The target was the peptidase C39-like domain-containing protein of Marispirochaeta aestuarii.

Target sequence: MPPILRPTTRHQGAAVIKGTPYWNDPYRYYTQVNNALEEVLRRYKAEESAVTCGPTTAINCLASIGAEIDTLTPAGWSPQPEDVLTLWFHDQRNWPVLSEVRKETRPDDTKYSPHEVPQYYPTAVKEVFGVECVFRWIFDFQEIADIVSSGRAVQIAKKKPGHYIAVVAYDDFTEQLIINDPYPQFYVNNNGFNQHLSKHEYSFNIQPYAIIYGEGK

Starting minibinder sequence: MERERELMLRFLRVVKKYLSPEQLNRFIADMAREIAGSGEEIGEELADELVFMFLEVAEEVERE

Modelled complex:
């Protein structure tokens, strides 16, 4: 008789790693390289461009905290949520709402796309998914570690290259953030799930702002 | 804001000459914190816009 397959508990049993409810679930990992909506594919070729990291990072954060992000059309199909969010940002009918968020930056600014603007995310996520999140200036690594250890996900931005990533857990033993990077090609195994971000890299290469997903502590 | 951006750029280029990369990174973080904290004096919206402008300029200087 083959042995009974035991469920894995490797991450639920590790008291030193704390994170979102689903930080260790690889089925909640989303990439920016598999966009499927025709307009997104036409605008952002999957194999060469990493320009939809913002919306895809937001999805990684929302998925890791267990937020409802799937939608169904009346025909019973569900578009990829990162594509839905990306197109929401580029629908000009939504730009008046975004224009109220930042006075000096307009959604039609040729210097950046709306989905690159971190302050737009609370509005966009609320409108698309009905989920609250907040923008904050955060200057200290430990503050990010504490937030994610409380079960909230954090969207942060690398400086080099400019790139959004999702923080989903903190490993207190190694003092590293556990991240889901929406661009898997940065990693030798082509896998951006549960990568590590050291305190040193944080201090050198992460912008001092964040979008925080999840209520409570 | 174009004038403020140019002044920030020129200022940071000079500062970079005197600091290690690690010191420059800390200086940039400290300056961003000071600008973000100025909202009571200059208004929260302007402070936020200046922080973002400063961070954009700082990124440009660090690449040079």
């Amino acid at each position: 008789m083959p042995p009974i397959l035991r469920p894995t508990t490797r991450h639920q049993g590790a008291a030193v790693i704390k994170g979102t409810p689903y930080w260790n679930d690889p089925y909640r990992y989303y990439t920016q390289v598999n966009n499927a909506l025709e307009e997104v594919l036409r605008r952002y070729k999957a194999e060469e461009s990493a320009v939809t990291c913002g919306p895809t990072t937001a999805i990684n954060c929302l998925a890791s905290i267990g937020a409802e992000i799937d939608t169904l059309t009346p025909a019973g199909w569900s578009p990829q949520p990162e594509d839905v969010l990306t197109l929401w940002f580029h629908d000009q009918r939504n730009w008046p709402v975004l224009s109220e968020v930042r006075k000096e930056t307009r959604p039609d600014d040729t210097k950046y796309s709306p989905h690159e603007v971190p302050q737009y995310y609370p509005t966009a996520v609320k409108e698309v998914f009905g989920v609250e999140c907040v923008f904050r200036w955060i200057f200290d690594f430990q503050e990010i570690a504490d937030i994610v250890s409380s079960g909230r996900a954090v969207q942060i931005a690398k400086k080099k290259p400019g790139h959004y990533i999702a923080v989903v857990a903190y490993d207190d033993f190694t003092e590293q953030l556990i991240i889901n990077d929406p661009y898997p090609q940065f990693y030798v195994n082509n896998n951006g799930f549960n990568q590590h971000l050291s305190k040193h890299e944080y201090s050198f290469n992460i912008q001092p702002y964040a979008i925080i997903y999840g209520e409570g502590k | 804001m174009e004038r403020e951006r140019e002044l920030m750029l020129r200022f940071l280029r000079v500062v970079k000459k005197y600091l290690s990369p690690e010191q420059l990174n800390r200086f940039i973080a400290d300056m961003a914190r000071e600008i973000a904290g100025s909202g009571e004096e200059i208004g929260e919206e302007l402070a936020d816009e200046l922080v973002f402008m400063f961070l954009e300029v700082a990124e440009e200087v660090e690449r040079e």

All structures and outcomes described here were predicted by computation, and none was measured.

The first design changed E to K at position 22 and A to L at position 32. It was expected to reduce affinity greatly relative to the template, the best design so far. In the binder's second helix, E22 had rested against target F204, while A32 grazed target F139 and P208. The variant could not be placed reliably, and the charge reversal could not be separated from the added bulk.

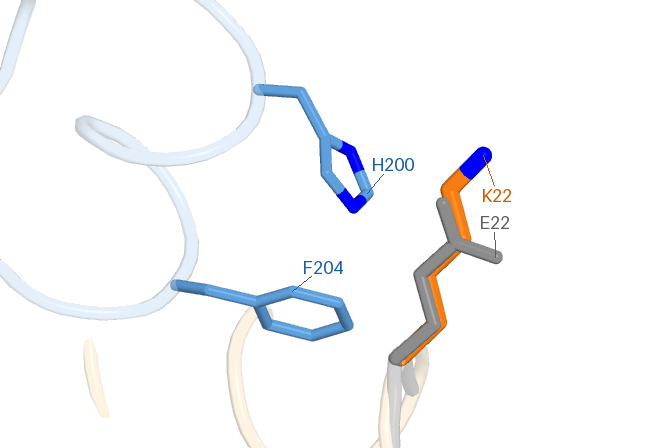
E to K at position 22 near target H200 and F204, laid onto the template's pose, with the old side chain gray, the new one orange and target residues blue. Each close-up shows one of several predicted models, with close polar atoms joined by dashes; the text goes by what most predictions agree on, which may be fewer bonds.

With R to Y at position 33 and V to F at position 51, the predicted effect was neutral. Binder R33 had packed against target F139 and formed a salt bridge with D140, and binder V51 had touched target W137. The variant docked differently: Y33 met target P7 and G13 and hydrogen-bonded to D171, while F51 met target R6, P7 and F173. The result therefore did not show that aromatic rings suited the original site, and the template was kept.

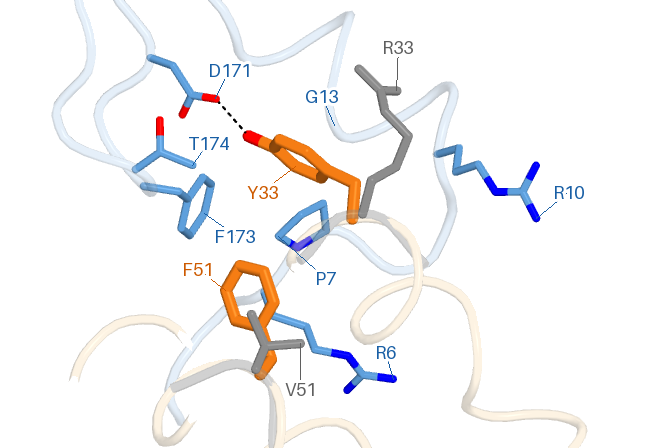
R to Y at position 33 and V to F at position 51 near target R6, P7, D171 and F173, with the old binder laid onto the new pose.

Substituting E to A at position 59, in the third helix, was predicted to be strongly deleterious. The glutamate had only brushed target Q207, yet no dependable pose remained without it. So slight a contact did not explain the loss, although the negative charge may have mattered near target K159.

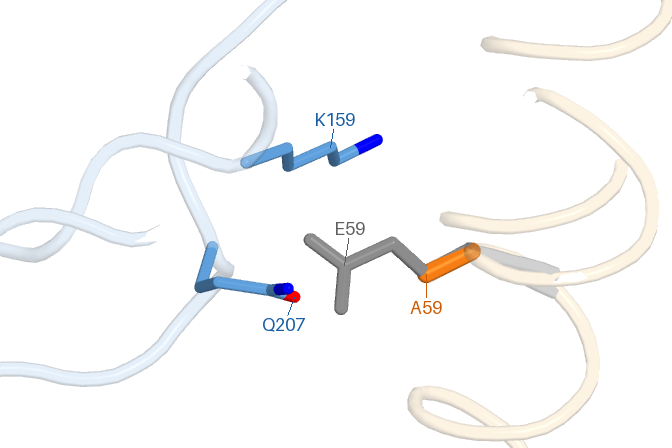
E to A at position 59, laid onto the template's pose near target K159 and Q207.

E to F at position 49, together with E to R at position 59, made the modelled interaction much weaker. Binder E49 had lain against target R102 and E104, forming a salt bridge with the arginine. The variant, whose placement was uncertain, gave up that acid and put a positive charge near target K159. Either change could have contributed.

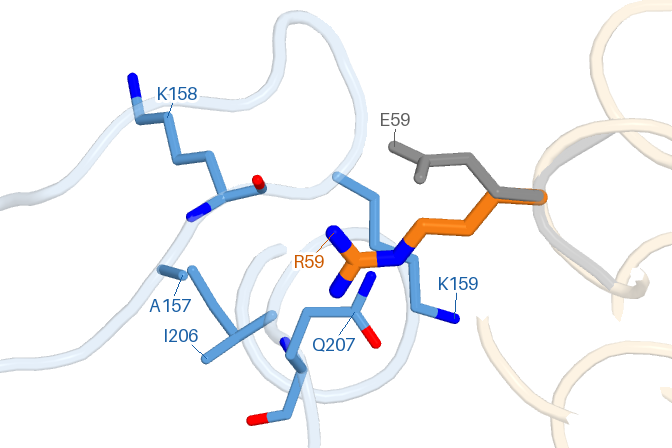
E to R at position 59, laid onto the template's pose near target K159 and Q207.

The next design combined N to Y at position 25 with R to S at position 33 and was expected to hurt considerably. Binder N25 had hydrogen-bonded to target K159 and the backbone of S203 while resting on F204. Tyrosine would hardly reproduce the geometry of that small amide, and serine could not replace the salt bridge to target D140. No convincing pose emerged to distinguish these possibilities.

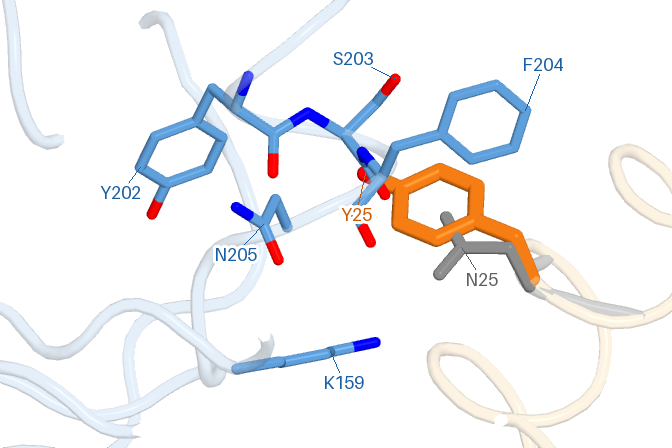
N to Y at position 25, laid onto the template's pose near target K159, S203 and F204.

R to D at position 63 was expected to enhance affinity. Near the end of the binder's third helix, the arginine had made no lasting contact, whereas the aspartate formed a salt bridge with target K160. Offering this lysine an opposite charge probably accounted for the gain. The design became the template.

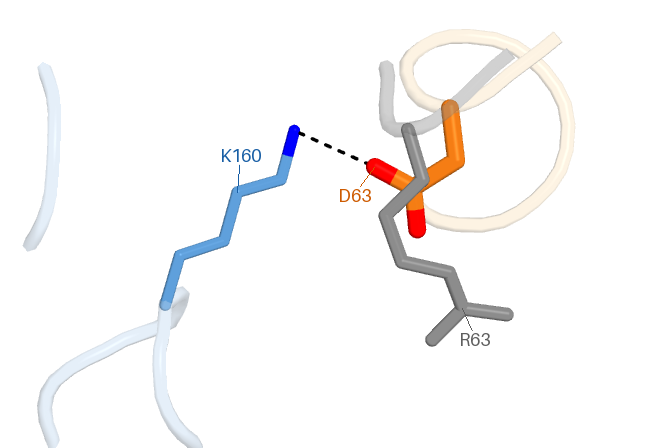
R to D at position 63 beside target K160.

Pairing E to A at position 49 with E to D at position 59 left predicted affinity about the same. Binder A49 still touched target E104 but lost the salt bridge to R102, which thus appeared dispensable. Binder E59 hydrogen-bonded to target Q207 in the new template, and D59 did likewise. Neither substitution was carried forward.

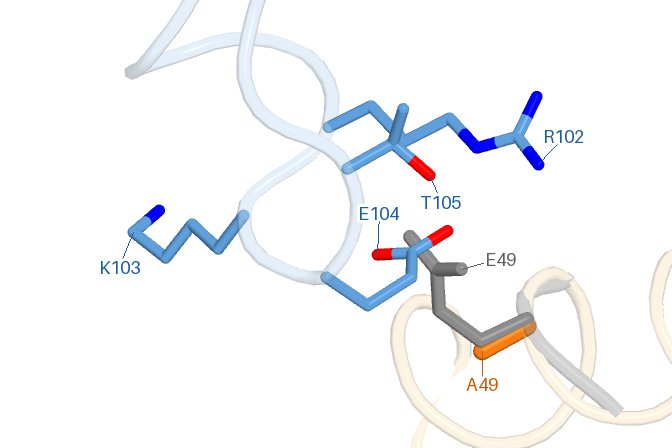
E to A at position 49 beside target R102 and E104.

The modelled interaction became far weaker with E to M at position 45 and E to D at position 59. Binder E45 had packed against target K103, and the variant had no reliable pose. Because D59 had just been tolerated, suspicion fell on the methionine, though the contacts offered no clear mechanism.

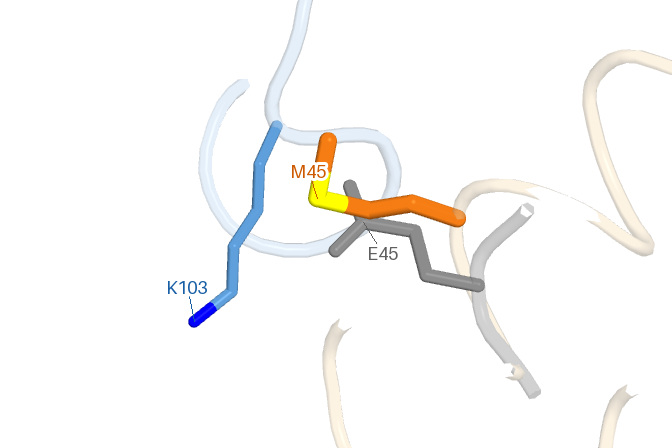
E to M at position 45 near target K103.

L to M at position 55 was predicted to be deleterious. From the third helix, the binder's leucine had packed against target W137 and P208, but methionine kept only the proline contact. Both side chains are hydrophobic, so the difference probably lay in shape, with branched leucine fitting the indole ring better.

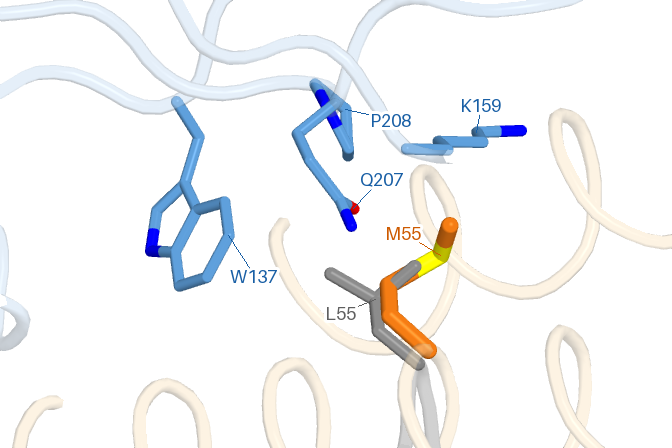
L to M at position 55 beside target W137 and P208.

A design carrying R to M at position 33 and E to Q at position 45 was expected to reduce affinity sharply. Methionine retained a long aliphatic chain but could not form a salt bridge with target D140, and glutamine removed the binder's negative charge beside target K103. With the pose in doubt, neither substitution could be singled out.

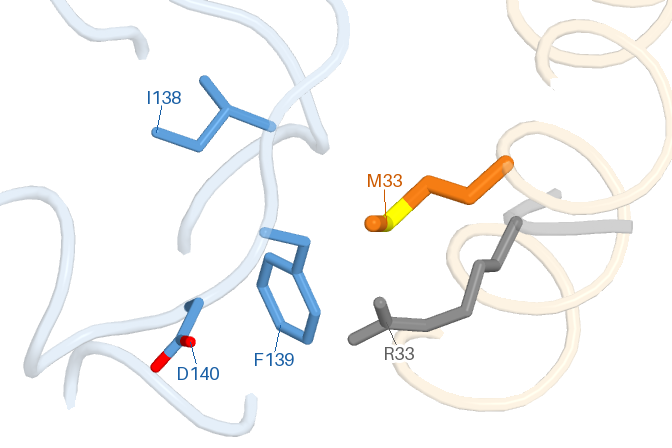
R to M at position 33 near target F139 and D140.

For L to T at position 55, the prediction was strongly deleterious. The variant could not be docked with any certainty. Threonine is shorter, more polar and less suited to a helix than leucine, and it presumably covered target W137 and P208 poorly. Like methionine, it suggested a need for closely fitted nonpolar packing here.

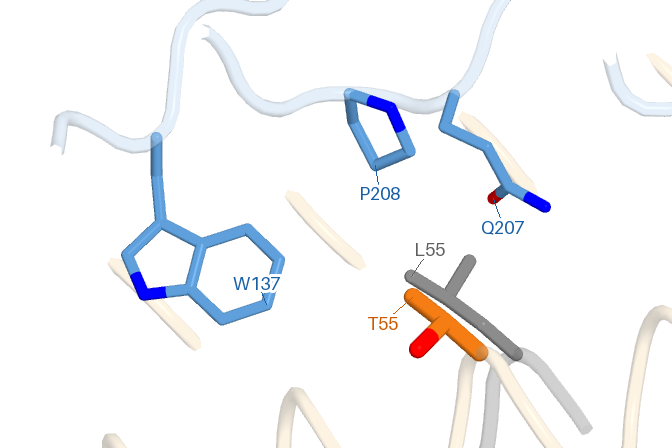
L to T at position 55 near target W137 and P208.

R to D at position 33, combined with E to Q at position 45, was expected to hurt badly. No trustworthy pose was found. An acid replacing the binder's arginine could repel target D140 and would offer little surface to F139, but the accompanying glutamine again left the cause unresolved.

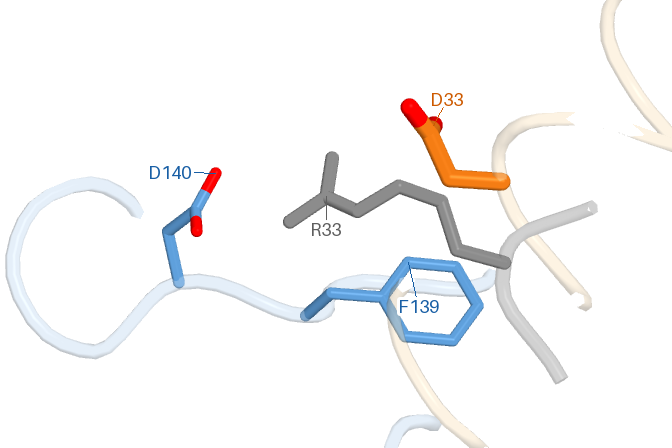
R to D at position 33, laid onto the template's pose near target F139 and D140.

Changing E to R at position 6 was predicted to be neutral. Neither side chain, projecting from the binder's first helix, made steady contact with the target, which probably explained why reversing the charge mattered so little. The template was retained.

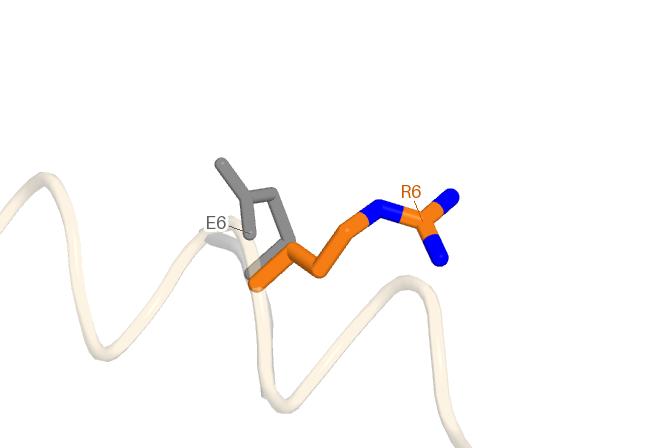
E to R at position 6, with no target residue close enough to be drawn.

On its own, E to D at position 59 left the modelled interaction essentially unchanged and was not adopted. The shorter acid preserved the hydrogen bond to target Q207. Set against the earlier alanine, this suggested that the carboxylate mattered more than its reach. It also strengthened the case against M45 in the design where the two had been paired.

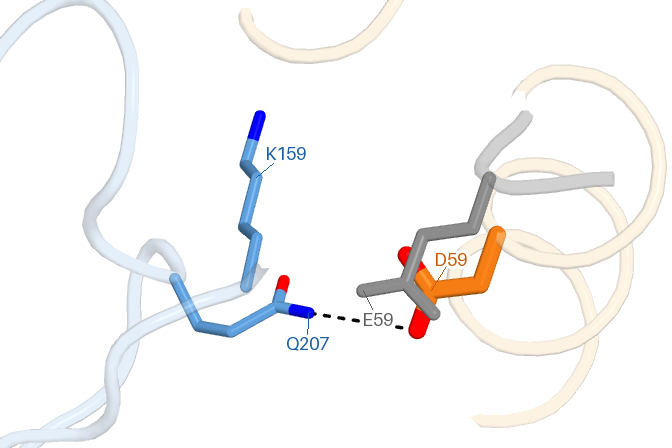
E to D at position 59 near target K159 and Q207.

A to V at position 36 and E to P at position 45 were together predicted to be beneficial. Binder V36 packed against target W137 and F139, as alanine had, and its larger nonpolar surface may have fitted the rings more snugly. Binder P45 gave up the contact with target K103, so losing that contact could not by itself explain the earlier setbacks at this position. The individual contributions were unknown, and both substitutions entered the template.

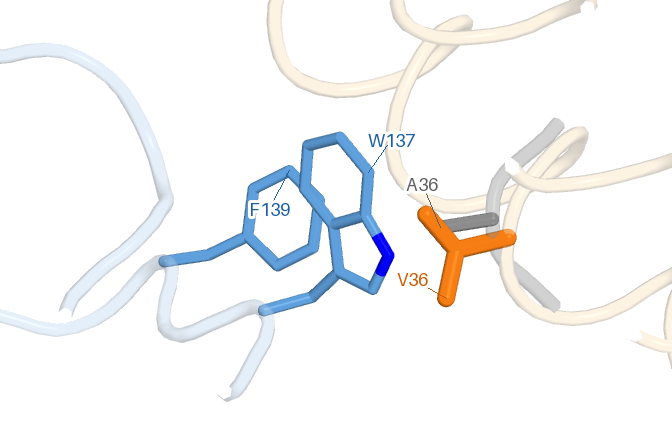
A to V at position 36 beside target W137 and F139.

Introducing R to L at position 33 and E to M at position 49 weakened the modelled interaction. Binder L33 touched target W137 in place of F139 and D140. Binder M49 still met target E104 but lost the salt bridge to R102 and hydrogen bonds to the backbone of K103 and E104.

The effects spread across the interface. Binder D48 traded its hydrogen bond to target W137 for a salt bridge with R102, and binder F52 lost contact with target F135. Binder A29 replaced A32 against target F139, and binder P45 reached target E104. Since alanine had been tolerated at position 49, the missing R33 was a plausible but unproven cause.

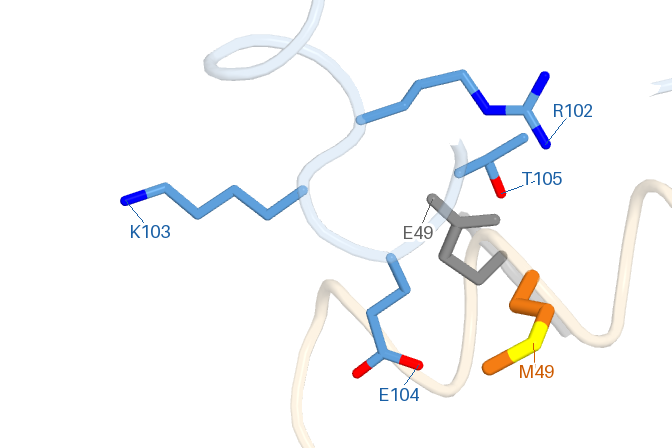
E to M at position 49 beside target R102, K103 and E104.

The modelled interaction grew stronger with A to L at position 29 and E to D at position 56. Binder A29 had scarcely reached target F139, whereas leucine packed against P208. Binder D56 kept the glutamate's hydrogen bond to target Y112 but lost its salt bridge to K111. The added hydrophobic packing may have outweighed that loss, although neither substitution was tested alone. This design became the template.

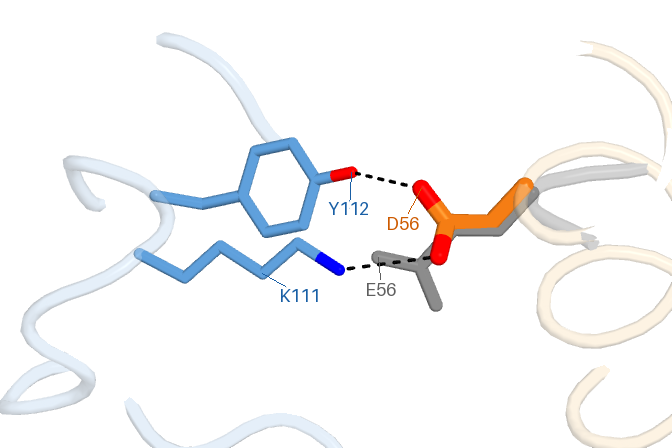
E to D at position 56 near target K111 and Y112.

On this template, E to A at position 49 with E to D at position 59 was predicted to be neutral. Binder A49 kept contact with target E104 while losing the R102 salt bridge and the backbone hydrogen bonds. Binder D59 still engaged target Q207, and binder L55 gained contact with target Y209. The polar contacts of E49 again appeared expendable, and the template stood.

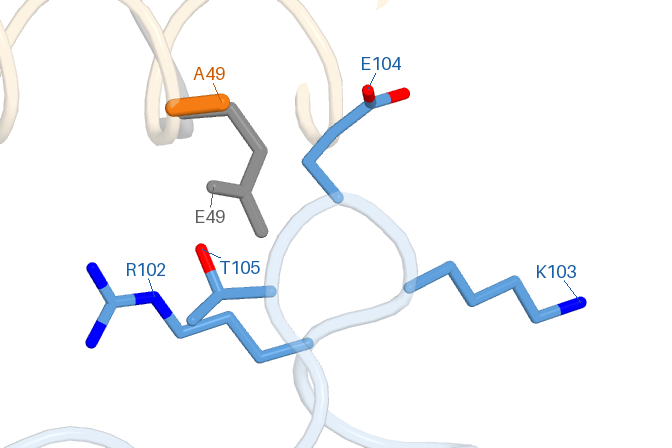
E to A at position 49 near target R102, K103 and E104.

The best design overall carried L29, V36, P45, D56 and D63. It was expected to have much higher affinity than the starting binder, and its interface was modelled with confidence.

Final sequence: MERERELMLRFLRVVKKYLSPEQLNRFILDMAREIVGSGEEIGEPLADELVFMFLDVAEEVEDE

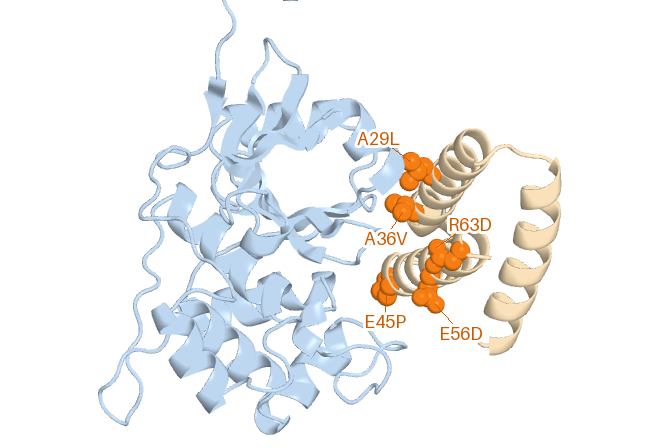
The final complex, with the target pale blue, the binder pale orange and side chains that differ from the start as orange spheres.

The predictions favored a binder whose second and third helices covered target W137, F139 and P208 with well-fitted nonpolar side chains. Binder L55 was preferred to methionine or threonine, while L29 and V36 each arrived in a beneficial pair. Binder A32 and V51 added to this surface, and F52, never substituted, lay among target R102, P118, Q119, F135, W137 and Y209.

Around that core, the predictions favored complementary polar groups: an acid at binder position 63 for target K160, and either acid at position 59 for target Q207. The best design also kept binder R33 against target D140, N25 against K159 and S203, D48 against W137, D56 against Y112 and E62 against K159, though their separate contributions were not established. Binder positions 6 and 49 tolerated arginine and alanine, respectively. The changes to avoid were removing the acid at position 59, replacing L55 with a poorer fit and, probably, placing methionine at position 45. Replacing R33 also looked risky, since every such design, always with a second substitution, was predicted to bind more weakly or to dock differently.